The target was a nucleotidyltransferase domain-containing protein from Oscillospiraceae. Its binding site comprised a helix bearing aromatic and basic side chains, together with neighboring loops and a strand rich in acidic residues.

Target sequence: MKELDFIRDQIVRIADPTRIYLFGSYARGTQRPESDFDICIVARTENKRRLLTELYFLVEAEHPIDFLLYTPEEWEACLADELSFASQLSREGVLLYG

The starting binder was a helical miniprotein of 73 residues: SEKKKKKIRSKIKELKKALQKKFKEYMESKEVKKKLKGASDEEKEEFVNDAKEDMVEVFKAKQKEIIKEILSQ

This is the structural model for those sequences.
């Protein structure tokens, strides 16, 4: 999907992530035309709140986006628990980058 | 349609500019200066982060309204 490629490339420039996943309705194929893109980003940052604000304002898109952000350390810690949301996302999400 | 997509992109850019301008004016207001008088650097940073998050929530709500309205045309 061309828009998702464009969104991915912008996130890479802004956040230098290790991984990007698409999840939610667009990943399941249950979306409506106005549905959000649900995007999970794994990226190193010293200030998650600042990075999330930057992502919302710097990323250009034609759909609403909901961002979910993990640091690599948080991501790996969550993956150790197979019942965590991150573990479910790693199995069922669509990998866009990494 | 491509016309609707271009209109959405233009309207969202306008929204972002308007919100950033309002945020700057708010942060420079007498109200905020009074609230932050004597505040530590940490307290000031927390206040700025809270205000930015509030602006993001306004952005998300208005963005959804704009997209829904344009797609309904």
């Amino acid at each position: 999907m061309k828009e998702l490629d464009f969104i991915r490339d912008q996130i890479v420039r802004i956040a230098d992530p290790t991984r990007i996943y698409l999840f939610g309705s667009y990943a399941r194929g249950t979306q409506r035309p106005e549905s959000d893109f649900d995007i999970c980003i794994v990226a190193r940052t010293e200030n998650k709140r600042r990075l999330l604000t930057e992502l919302y304002f710097l990323v250009e898109a034609e759909h609403p986006i909901d961002f979910l952000l993990y640091t690599p350390e948080e991501w790996e810690a969550c993956l150790a628990d197979e019942l965590s949301f991150a573990s479910q996302l790693s199995r069922e999400g669509v990998l866009l980058y990494g | 349609s491509e016309k609707k997509k271009k209109k959405i992109r233009s309207k969202i850019k306008e929204l972002k500019k308007a919100l950033q301008k309002k945020f700057k004016e708010y942060m420079e207001s007498k109200e905020v200066k009074k609230k932050l008088k004597g505040a530590s650097d940490e307290e000031k940073e927390e206040f700025v982060n809270d205000a930015k998050e509030d602006m993001v929530e306004v952005f998300k709500a208005k963005q959804k309204e704009i997209i829904k309205e344009i797609l309904s045309q």

All structures described here were computed, and every effect on binding is a prediction drawn from them rather than a measurement.

In the starting complex, binder helix 1 ran past target Glu62 and Phe57. Helix 3 extended from target Arg49, across Thr53, Tyr56 and Phe57, to Pro64 and the acidic residues around it. Each design introduced one or two replacements into the parent sequence, meaning the best sequence found up to that point.

## Design 1: K5R

With K5R, predicted affinity stayed at about the level of the parent sequence. Binder Lys5, in helix 1, rested against target Glu62, and arginine kept that contact while adding a salt bridge. An exposed ion pair may gain little more than it costs to strip water from the charges, which could explain the neutral result. The replacement was not kept.

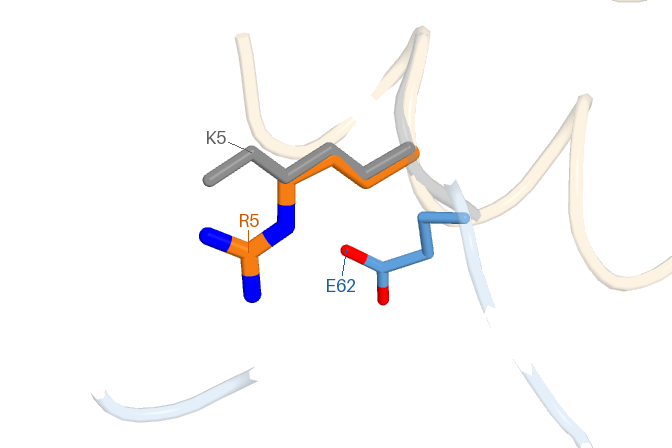
K5R beside target Glu62, with the old side chain in gray, the new one in orange and the target in blue. In every panel, a dashed line is a polar contact in that particular model; some don't hold up in repeat predictions, and the text doesn't count them.

## Design 2: L19V

Modeling L19V suggested much poorer binding to the target. Binder Leu19, in helix 1, only grazed target Phe57, yet the valine variant could not be placed reliably on the target. Valine is shorter, branches close to the backbone and is less suited to a helix, so it may have disturbed the binder's own packing near the aromatic ring. Leucine was retained.

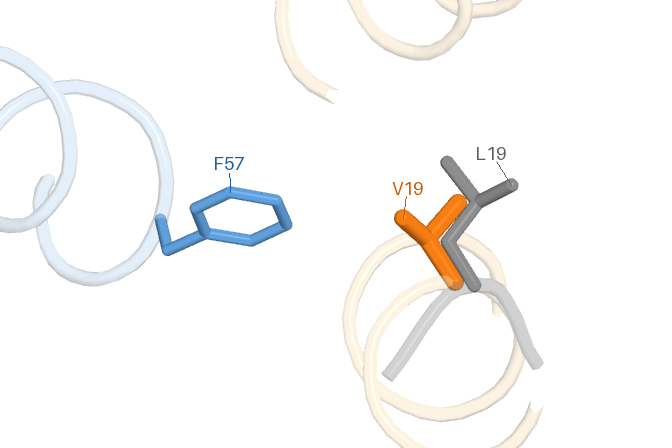
L19V in the binder, shown with target Phe57.

## Design 3: E69N

Given E69N, binding was expected to improve. Neither glutamate nor asparagine at this position in binder helix 3 made a persistent contact with the target, so the contacts did not explain the gain. Removing a negative charge may have eased longer-range repulsion from the acidic part of the site. This design became the parent sequence.

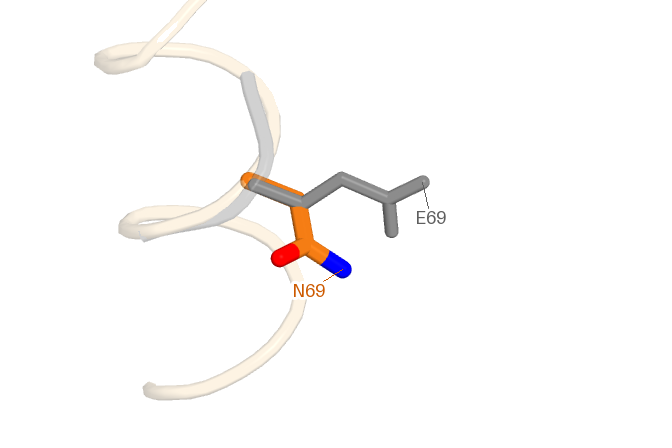
E69N in the binder, with no target residue near enough to be drawn.

## Design 4: Q20M and E46A

The sequence containing Q20M and E46A was predicted to bind far more loosely. In the parent, Gln20 of helix 1 lay against target Phe57, and Glu46 of helix 3 formed a salt bridge with target Arg49. The variant gave no dependable model of the complex. Alanine cannot form that bridge, which is one plausible cause, but its effect could not be separated from that of methionine. Both replacements were discarded.

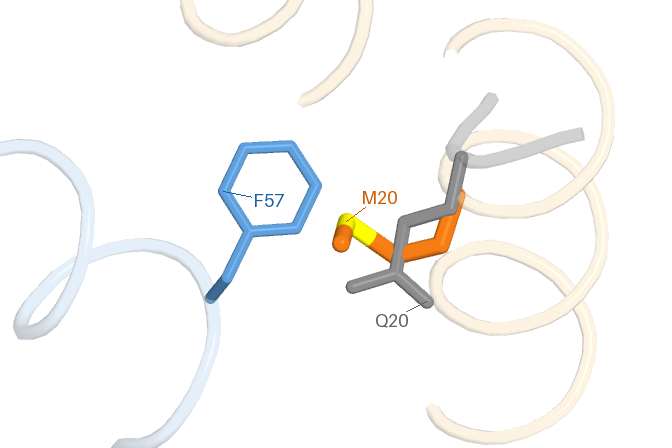
Q20M in the binder, shown with target Phe57.

## Design 5: K60R

When K60R was put into the binder, computed affinity held roughly steady. Lys60, in helix 3, leaned on target Tyr56 and paired its charge with target Asp66. Arginine did the same, suggesting that either long, positively charged side chain could serve here. The parent sequence kept lysine.

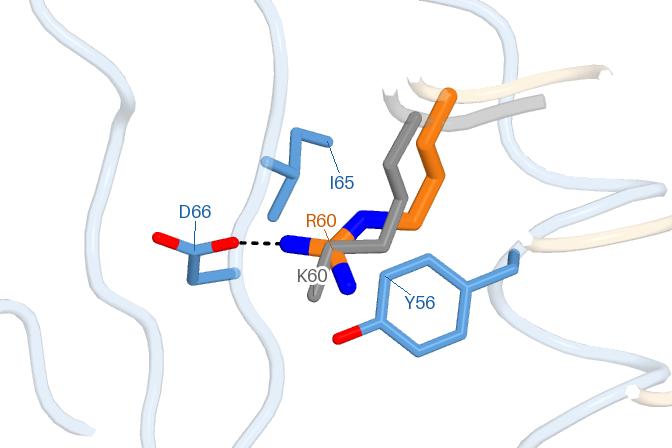
K60R among target Tyr56, Ile65 and Asp66.

## Design 6: D50W and I67F

With D50W and I67F, predicted affinity fell far below that of the parent sequence. Both positions lay in binder helix 3, where Asp50 had formed a salt bridge with target Arg49 and Ile67 had fitted against target His63 and Pro64. No convincing binding arrangement emerged for the variant. The lost charge, the bulk of either new ring, or a combination could have been responsible. Neither replacement was carried forward.

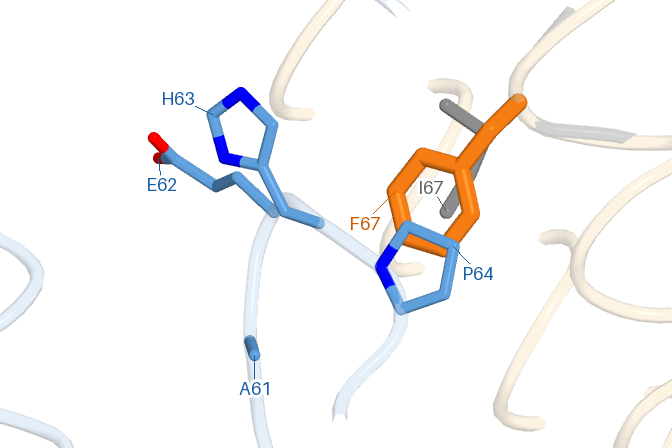
I67F beside target Ala61, Glu62, His63 and Pro64.

## Design 7: I67V

The calculation for I67V pointed to poorer binding. Binder Ile67 had touched both His63 and Pro64 in the target loop, whereas valine, one carbon smaller, held on to Pro64 alone. In this parent sequence, the smaller side chain apparently gave up some packing and gained nothing in return. Isoleucine stayed in place.

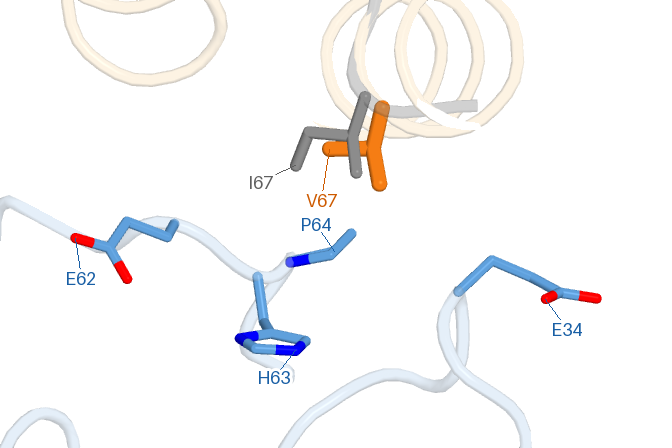
I67V with target Glu34, Glu62, His63 and Pro64.

## Design 8: K5R and F59V

Given K5R and F59V, binding was expected to be greatly diminished. Binder Arg5 lay against target Glu62 as lysine had, this time without a salt bridge. In helix 3, Phe59 had met target Phe57, while valine touched both Tyr56 and Phe57.

Contacts also shifted elsewhere. Binder Lys16 exchanged its hydrogen bond to the backbone of target Phe57 for one to that of Tyr56. Binder Lys13 reached target Glu60, binder Lys60 gained a backbone hydrogen bond with target Tyr56, and binder Val56 lost touch with target Thr53.

Because K5R alone had been about neutral in an earlier parent, F59V was the likelier cause. The interface may have settled less favorably around a small residue with a weak preference for helices, despite the new contacts. The design was set aside.

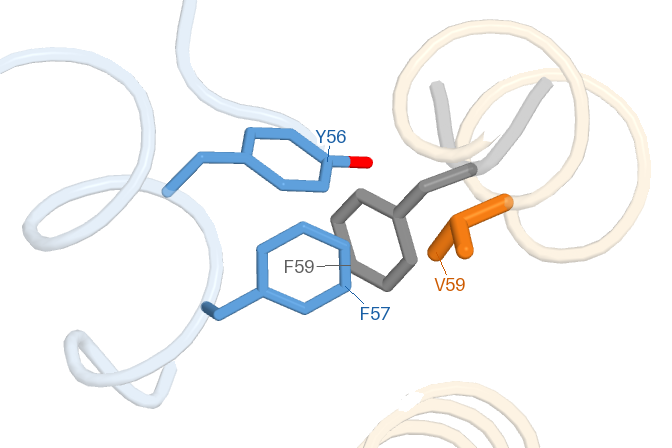
F59V opposite target Tyr56 and Phe57.

## Design 9: F59W and K64G

The sequence containing F59W and K64G bound far more loosely in the prediction. Binder Phe59 had adjoined target Phe57, and Lys64, further along helix 3, had rested on target Pro64 while forming a salt bridge with Asp36. The variant's position on the target was uncertain. Glycine removes the charged side chain and tends to destabilize helices, while tryptophan may have crowded the aromatic patch. Either could have contributed, and both were dropped.

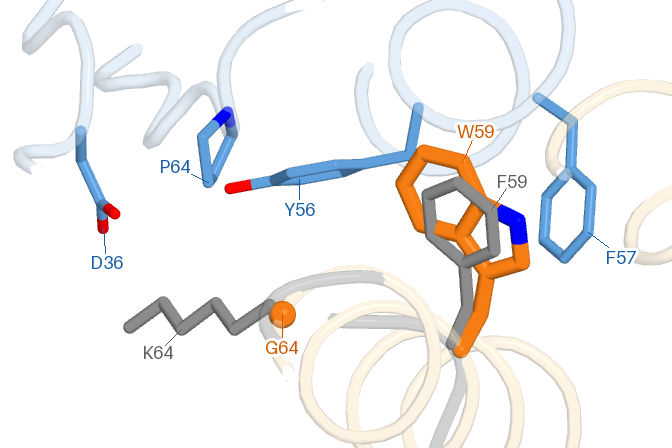
K64G and F59W laid onto the parent's pose, with target Asp36, Tyr56, Phe57 and Pro64.

## Design 10: E53K and V56N

When E53K and V56N were introduced, predicted affinity fell steeply. In binder helix 3, Glu53 had been paired with target Arg49, and Val56 had nestled among target Thr53, Tyr56 and Phe57. No reliable complex was obtained. Lysine would put a like charge near the arginine, and asparagine would put a polar amide into a largely nonpolar contact, although their separate costs remained unknown. The parent sequence was unchanged.

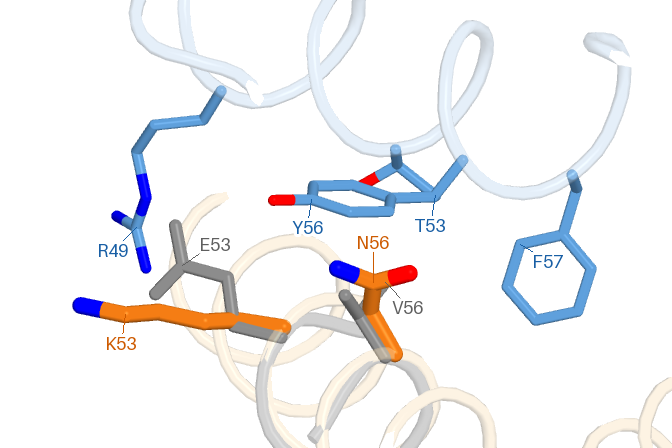
V56N and E53K laid onto the parent's pose, with target Arg49, Thr53, Tyr56 and Phe57.

## Design 11: N49Q and E53A

With N49Q and E53A, modeled affinity was diminished relative to the parent sequence. Binder Asn49, in helix 3, had lain against target Arg49, and glutamine made a backbone hydrogen bond with that residue. Binder Ala53, however, scarcely reached the arginine with which Glu53 had formed a salt bridge. The lost ion pair may have outweighed the new hydrogen bond, though neither replacement was tested alone. Neither was kept.

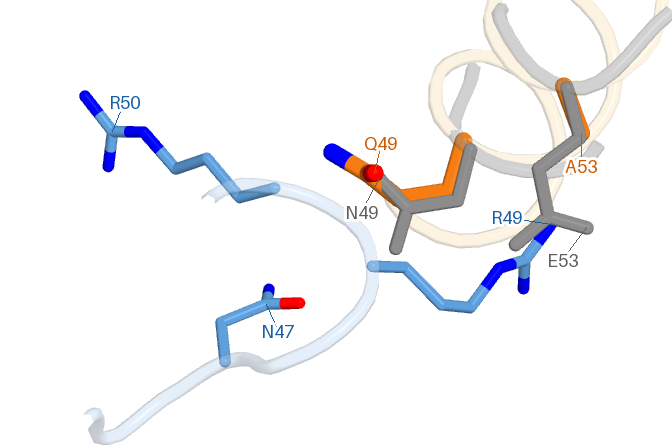
N49Q and E53A near target Asn47, Arg49 and Arg50.

## Design 12: N49D

Modeling N49D suggested better binding to the target. Where binder Asn49 had touched target Arg49, aspartate lay against the neighboring Arg50 and formed a salt bridge with it. Asparagine and aspartate are almost the same size, so the gain probably came from presenting a negative charge to this basic stretch of the target helix. The design became the parent sequence, now carrying E69N and N49D.

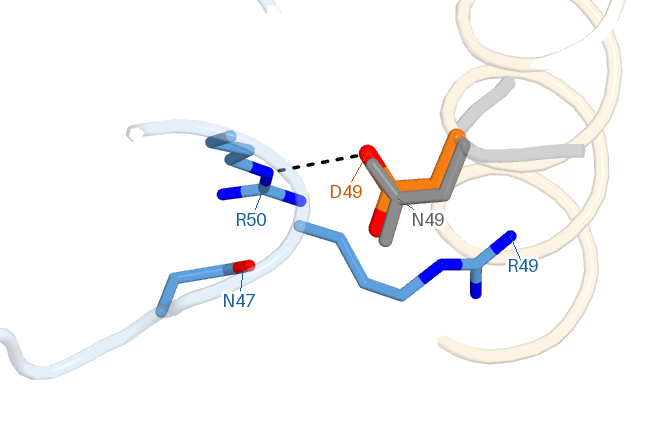
N49D near target Asn47, Arg49 and Arg50.

## Design 13: R9N and E45D

Given R9N and E45D, weaker binding was expected. Binder Arg9, in helix 1, had lain along target Glu62 and formed a salt bridge with it, whereas asparagine only brushed Ala61 and Glu62. Binder Ile8 also lost its contact with that glutamate. In helix 3, Glu45 was paired with target Arg50 in this parent, but aspartate hardly reached it. Both replacements shortened a side chain and removed an ion pair, so either might account for the decline. They were not adopted.

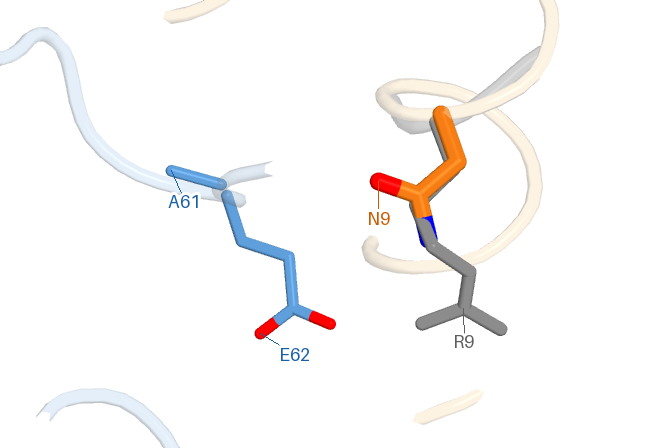
R9N beside target Ala61 and Glu62.

## Design 14: F59L and I67V

The sequence containing F59L and I67V was predicted to bind more tightly. Binder Leu59 engaged both target Tyr56 and Phe57, where phenylalanine had engaged only Phe57. Binder Val67 kept the contact with target Pro64 and exchanged His63 for Glu34. Binder Lys16 also gained a hydrogen bond to the backbone of target Tyr56, without giving up the bond to Phe57 as it had in design 8.

I67V alone had been unfavorable in an earlier parent, so the benefit may have come from leucine or from the way the pair fitted together. Leucine reaches further than valine and is more flexible than an aromatic ring, which could suit the surface formed by the two target rings. Both replacements entered the parent sequence.

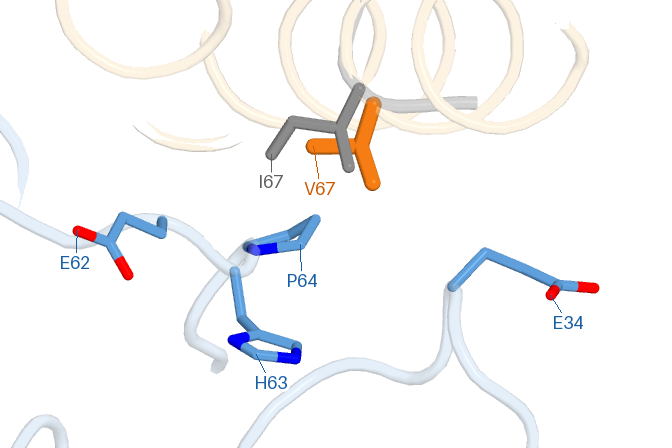
I67V with target Glu34, Glu62, His63 and Pro64.

## Design 15: V48T and Q63V

When V48T and Q63V were put into the binder, computed affinity dropped sharply. In helix 3, Val48 had made no lasting contact with the target and Gln63 had only skimmed target Pro64, yet the variant could not be positioned with any certainty. These sparse contacts did not explain so large a loss. Changes to the binder's internal packing or helical stability were a possible cause. Neither replacement was retained.

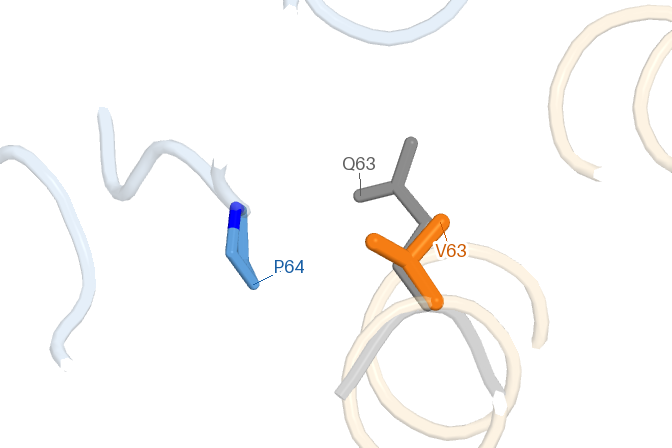
Q63V laid onto the parent's pose, with target Pro64.

## Design 16: K60R

With K60R in the updated parent sequence, predicted affinity was essentially retained. Binder Arg60 again reproduced the contact of lysine with target Tyr56 and its salt bridge with Asp66. As in design 5, the two basic residues appeared interchangeable, and lysine was kept.

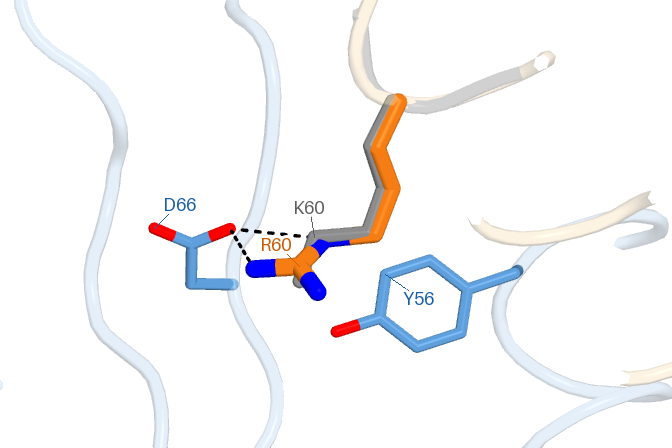
K60R with target Tyr56 and Asp66.

## The resulting binder

The best sequence was that of design 14, which carried N49D, F59L, I67V and E69N. It was predicted to bind far better than the starting binder, and its interface was modeled with confidence.

Final sequence: SEKKKKKIRSKIKELKKALQKKFKEYMESKEVKKKLKGASDEEKEEFVDDAKEDMVEVLKAKQKEIVKNILSQ

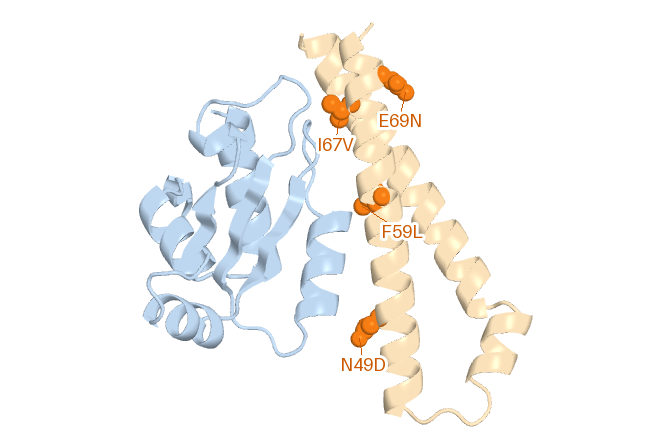
The whole final complex, with the target in pale blue, the binder in pale orange and the side chains changed by N49D, F59L, I67V and E69N as orange spheres.

## What the target asked of a binder

At the center of the site, the predictions favored close, largely nonpolar packing around target Tyr56 and Phe57. Binder Val56 and Leu59 touched both rings, Leu19, Gln20 and Met55 lined Phe57, and Lys16 formed hydrogen bonds to the adjoining target backbone. Leucine at binder position 59 together with valine at 67 gave the best result, although Val67 alone was unfavorable.

At the basic end of the site, the predictions favored acidic side chains. Binder Glu46, Asp50 and Glu53 formed salt bridges with target Arg49. Binder Asp49 rested against that same arginine in the final model, no longer bridging to Arg50, so its charge may have mattered more than any particular pairing. The acidic side of the target was met by long basic side chains, with binder Arg9, Lys60 and Lys64 paired with target Glu62, Asp66 and Asp36, respectively. Arginine offered no predicted advantage over lysine at binder positions 5 and 60, while asparagine was preferred to glutamate at position 69, outside the direct contacts.

The predictions disfavored designs that removed established salt bridges, made binder position 56 polar, or introduced glycine or larger aromatic rings into helix 3, though this evidence came from paired replacements. Valine was also best avoided at binder position 19, probably at 59 and possibly at 63. Even a residue that made little contact with the target could not be assumed safe to replace.